The surface that the starting binder covers is mostly helical, with a strip of nonpolar side chains bordered by charged ones. It belongs to a CHC2 zinc finger domain-containing protein from Comamonadaceae, and the binder is an 87-residue minibinder. Every structure here is computed, and every gain, loss or tie is an estimate rather than a measurement.

Target: MNVIENVLLQLEQVRKSGQGFASRCPAHADRGPSLSIKEGDDGRVLMHCFAGCATADVVAAIGMTIANLFPPPDRPRPPPPAPGVTRTALRAAAEFERQVLAIVRFDRRAGRQISASDLQREQLAKQRLNQARKALT

Starting binder: DITSAERRAIEILGSDRGRLKRMLEALIAGFPPPDQPEARMFLDELMRDLARDGRPLDEASLRAIAQFRRYAWEVIDTEYELARLRQ

The binder's first helix lies across the target's Phe96, Gln99, Val100 and Ile103, while its second and fourth helices cover the stretch around Ala92 and Ala93. Each mutant is built on, and compared with, the best design so far.

Q: Does swapping Ala5Tyr and Ala9His help or hurt?

A: It hurts greatly, by prediction, and the starting design stays. Ala5 had a backbone hydrogen bond to the target's Asp118, and Ala9 nestled against Phe96, Gln99 and Val100. The mutant cannot be placed reliably on the target. Bulky rings probably do not fit where the helix lies so close, though either swap could be responsible.

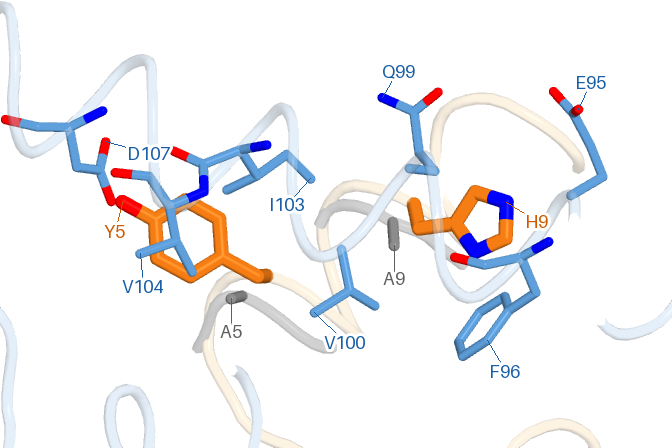
Ala5Tyr and Ala9His overlaid on the earlier pose near Phe96, Gln99 and Val100, with old side chains gray, new ones orange and target residues blue. In every panel, a dashed line is a polar contact in that particular model; the discussion ignores those that don't recur across predictions.

Q: Could you tell me whether Glu79Leu with Arg86Ser improves affinity?

A: No, predicted affinity is steady, and neither swap is kept. Leu79 finds a new contact with the target's Thr86, while binder position 86 has no lasting contact before or after. As the binder shifts, its Arg69 gains a salt bridge to Glu97 and its Glu6 leaves Phe96, so gains and losses may cancel.

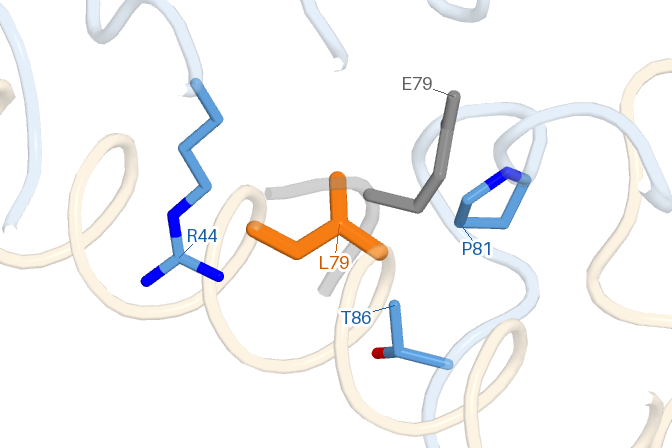
Glu79Leu with the target's Arg44, Pro81 and Thr86.

Q: Is the Leu27Phe, Glu74Pro mutant an improvement?

A: No, it is a predicted regression and is dropped. Leu27 rested on the target's Ala89, Ala92 and Ala93. Phe27 loses Ala89, the binder moves, and its Ala9 comes off Val100. Position 74 has no lasting target contact either way, but proline can disturb a helix, so both swaps are suspects.

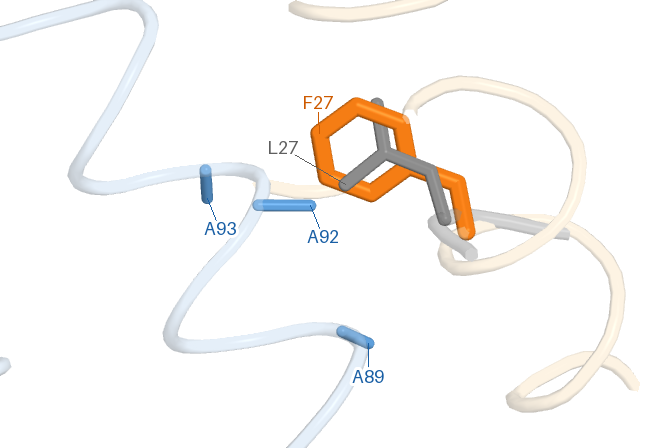
Leu27Phe with the target's Ala89, Ala92 and Ala93, the old binder overlaid on the new pose.

Q: Does Glu74Pro alone help or hurt?

A: Neither, in the prediction, so it is not kept. The binder shifts, but position 74 still makes no steady contact. That points to Phe27 as the likelier cause of the previous loss: a rigid ring may suit the shallow alanine patch less well than leucine.

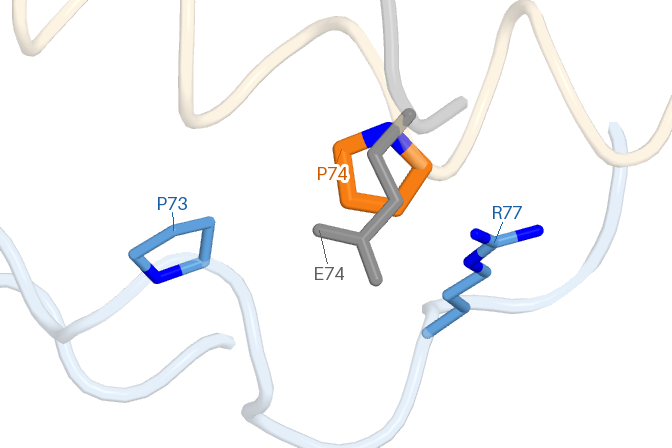
Glu74Pro with the target's Pro73 and Arg77, the old binder overlaid on the new pose.

Q: Would you say Pro34Asp improves affinity?

A: Yes, predicted affinity improves, and this becomes the best design so far. Pro34, in the third helix, had no steady hold on the target. With the binder repositioned, Asp34 lies against the target's Gln19 and Lys38 and makes a backbone hydrogen bond to Lys38. Unlike proline, aspartate has a backbone NH to offer, and its charge plausibly suits the nearby lysine. The interface now reaches the target's strands and loops.

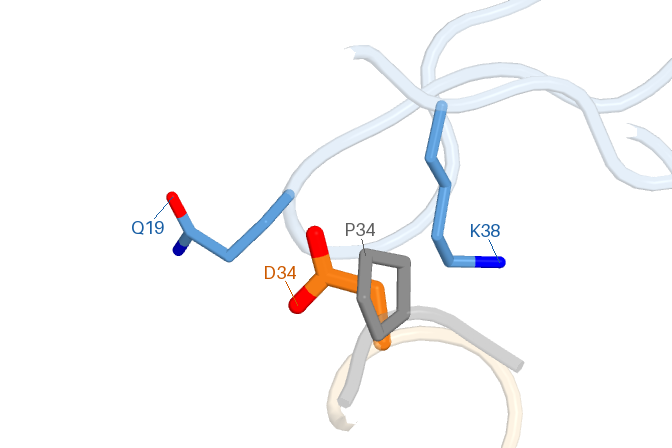
Pro34Asp with the target's Gln19 and Lys38, the old binder overlaid on the new pose.

Q: Does Gln67Glu with Ile76Leu represent an improvement?

A: No, modelled binding is neither better nor worse, and both are set aside. Position 67 trades contact with the target's Gly52 for a hydrogen bond to His48. Position 76 keeps Leu90 and exchanges Val85 for Ala89 as the binder shifts. These look like even trades, with either branched side chain suiting the nonpolar patch.

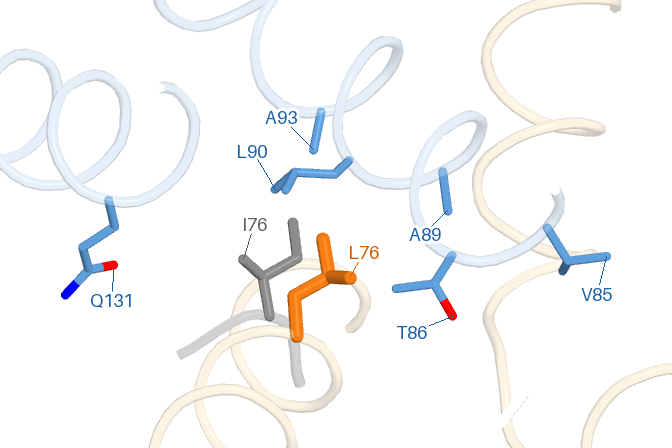
Ile76Leu among the target's Val85, Ala89 and Leu90.

Q: Does Asp35Glu help or hurt?

A: Neither, as computed, so Asp35 stays. It hydrogen-bonds to the target's Ser36 and forms a salt bridge with Lys38, whereas the longer glutamate merely leans on Lys38. The contacts do not explain why that loss costs so little.

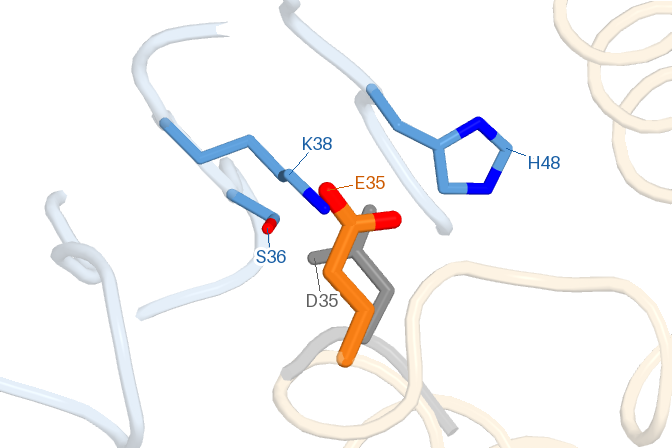
Asp35Glu with the target's Ser36, Lys38 and His48.

Q: Can you tell me whether Glu38Lys in the binder improves affinity?

A: No, affinity is expected to hold steady, and Glu38 stays. Both side chains rest on the target's Phe50, suggesting that their carbon stems matter more than their charges. Elsewhere, the binder's Leu13 loses touch with Gln99.

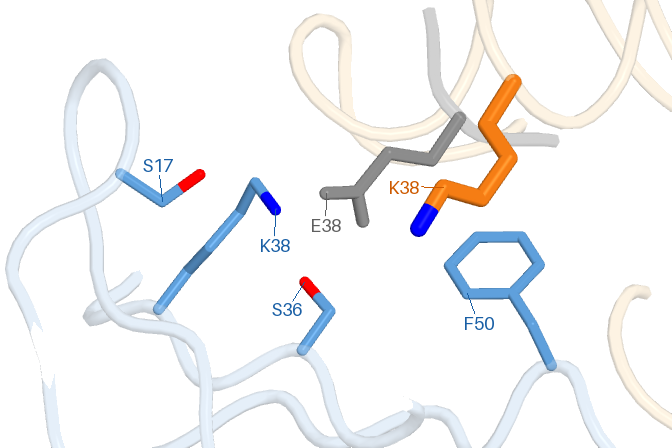
Glu38Lys with the target's Ser17, Ser36, Lys38 and Phe50.

Q: Is the Thr3Glu, Glu6Ile mutant an improvement?

A: No, it is a large predicted regression and is discarded. Thr3 sat against the target's Ser117 and Arg121 and hydrogen-bonded to Asp118, while Glu6 formed a salt bridge with Arg121. No dependable pose emerges for the mutant. Glu3 would bring like charge toward Asp118, and Ile6 cannot form a salt bridge, so either or both could be at fault.

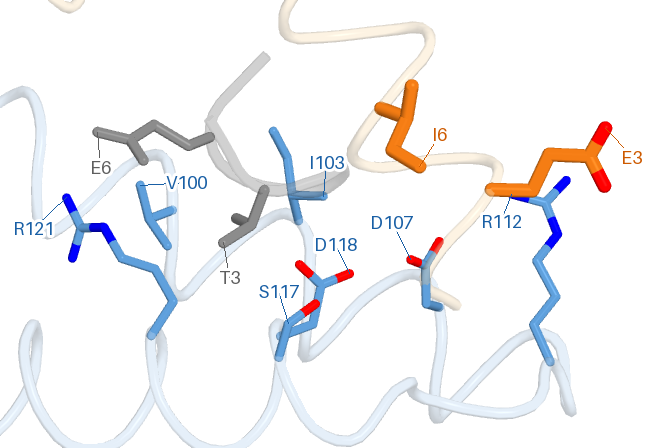
Thr3Glu and Glu6Ile overlaid on the earlier pose near the target's Ser117, Asp118 and Arg121.

Q: Does Thr78Leu with Glu79Arg help or hurt?

A: Neither, by prediction, and the pair is not kept. The binder shifts, and position 78 loses the target's Phe70. Position 79 gives up Val85 and a salt bridge with Arg44, touching Gly84 instead. These contacts appear dispensable, at least in this combination.

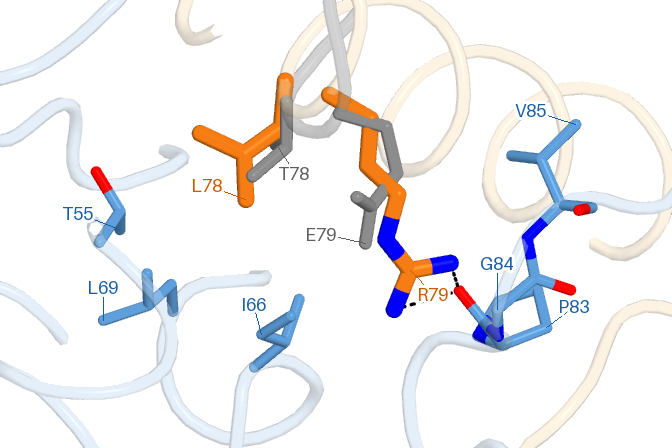
Thr78Leu and Glu79Arg near the target's Leu69, Gly84 and Val85, the old binder overlaid on the new pose.

Q: Could you say whether Tyr80Leu improves affinity?

A: No, computed affinity is steady, so Tyr80 remains. Tyrosine reaches the target's Gln131 and Ala135, and the smaller leucine only Gln131. The extra reach seems to add little.

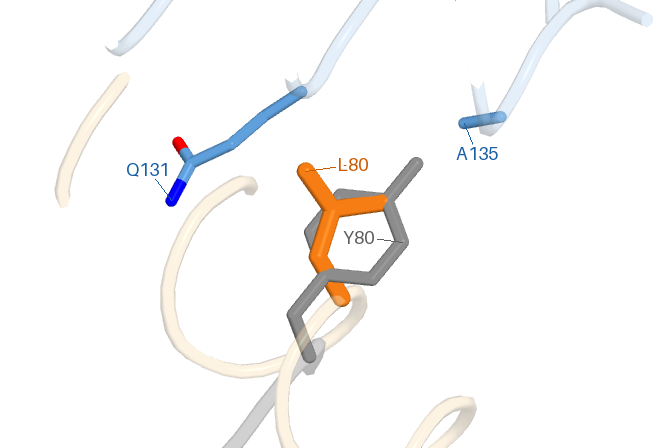
Tyr80Leu with the target's Gln131 and Ala135, the old binder overlaid on the new pose.

Q: Does Ala26Gly with Asp34Ser represent an improvement?

A: No, it is a modelled regression and is dropped. Alanine and glycine at 26 both just graze the target's Thr88, Ala89 and Ala92. Ser34 loses the hold that Asp34 had on Gln19 and Lys38. Serine also has a backbone NH, so aspartate's side chain probably matters, although glycine could contribute to the loss by loosening the second helix.

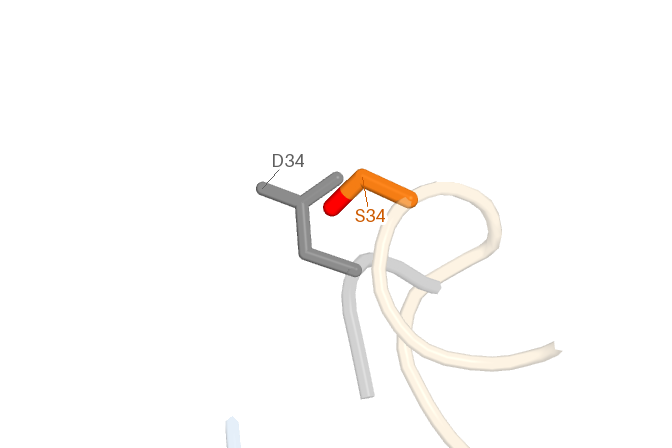
Asp34Ser, the old binder overlaid on the new pose, with no target residue close enough to draw.

Q: Does Arg69Ile with Arg84Tyr help or hurt?

A: It helps greatly, by prediction, and both swaps enter the best design so far. Ile69 lies on the target's Phe96, as Arg69 did, and position 84 has no lasting contact in either form. The binder's Asp77 regains a hydrogen bond to Gln131, while its Leu13 leaves Phe96 and Gln99. A compact, uncharged side chain may suit the phenylalanine ring better, but the contacts do not account for so large a gain, and neither swap is tested alone.

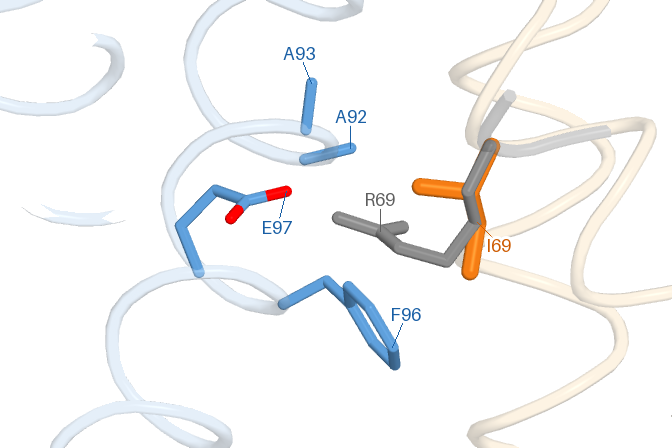
Arg69Ile with the target's Ala92, Ala93, Phe96 and Glu97.

Q: Would you tell me whether Ala64Gln improves affinity?

A: No, predicted affinity is steady, and Ala64 stays. Neither side chain engages the target consistently. The binder's Tyr80 picks up Ala135 and its Ile76 loses Val85, apparently a minor exchange.

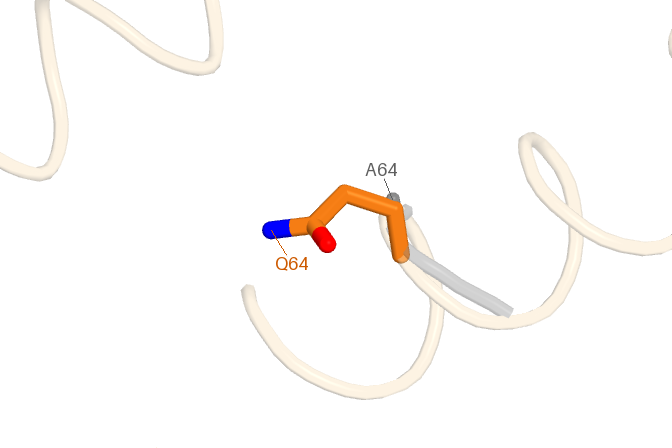
Ala64Gln, the old binder overlaid on the new pose, with no target residue close enough to draw.

Q: Is the Leu13Asp mutant an improvement?

A: No, it is a computed regression, so Leu13 is retained. Leucine no longer has a steady target contact here, and aspartate only brushes the target's Phe96, so lost contacts are not the explanation. A charge may be unwelcome beside that ring, or leucine may support the binder's own fold.

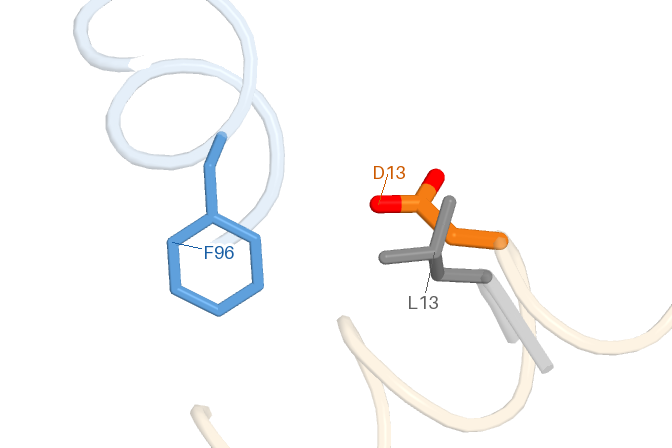
Leu13Asp beside the target's Phe96.

Q: Does Thr78Arg help or hurt?

A: Neither, as modelled, and it is not kept. In this design, position 78 makes no lasting target contact with either side chain, which probably explains the tolerance.

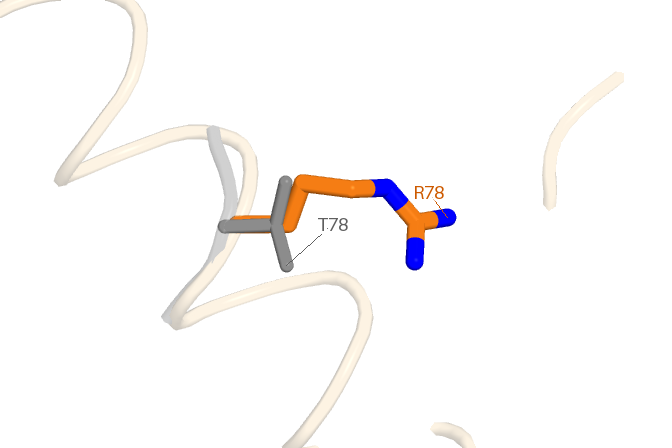
Thr78Arg, the old binder overlaid on the new pose, with no target residue close enough to draw.

The best design overall carries Pro34Asp, Arg69Ile and Arg84Tyr. It is predicted to bind far better than the start, with a confidently modelled interface.

Final binder: DITSAERRAIEILGSDRGRLKRMLEALIAGFPPDDQPEARMFLDELMRDLARDGRPLDEASLRAIAQFIRYAWEVIDTEYELAYLRQ

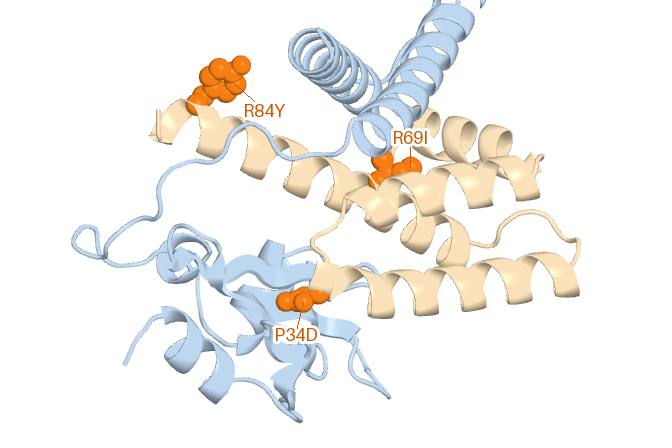
The final complex, target pale blue and binder pale orange, with side chains that differ from the start as orange spheres.

What does this target want from a binder? The predictions favor close nonpolar cover of its helical strip: the binder's small Ala9 against Phe96, Gln99 and Val100, Ile10 and Ile69 on Phe96, Leu27 over Ala92 and Ala93, and a branched side chain at 76 on Leu90. The gain with Ile69 is seen only alongside Tyr84.

Around that strip, the favored design supplies polar partners. Its Thr3 and the backbone of Ser4 and Ala5 meet the target's Asp118, and its Glu6 pairs with Arg121. Its Arg8, Arg19, Trp73 and Asp77 engage Asp107, Glu95, Glu97 and Gln131 respectively, though none of these is varied. Aspartate at 34 extends the interface to the target's Gln19, with the binder's Glu38 and Phe42 resting on Phe50.

Binder positions 35, 38, 64, 67, 74, 78, 79, 80 and 86 tolerate the swaps tried without a predicted gain. The predictions argue against aspartate at 13 and probably phenylalanine at 27, against combining Gly26 with Ser34, and most strongly against enlarging Ala5 and Ala9 together or replacing the polar pair Thr3 and Glu6 with glutamate and isoleucine.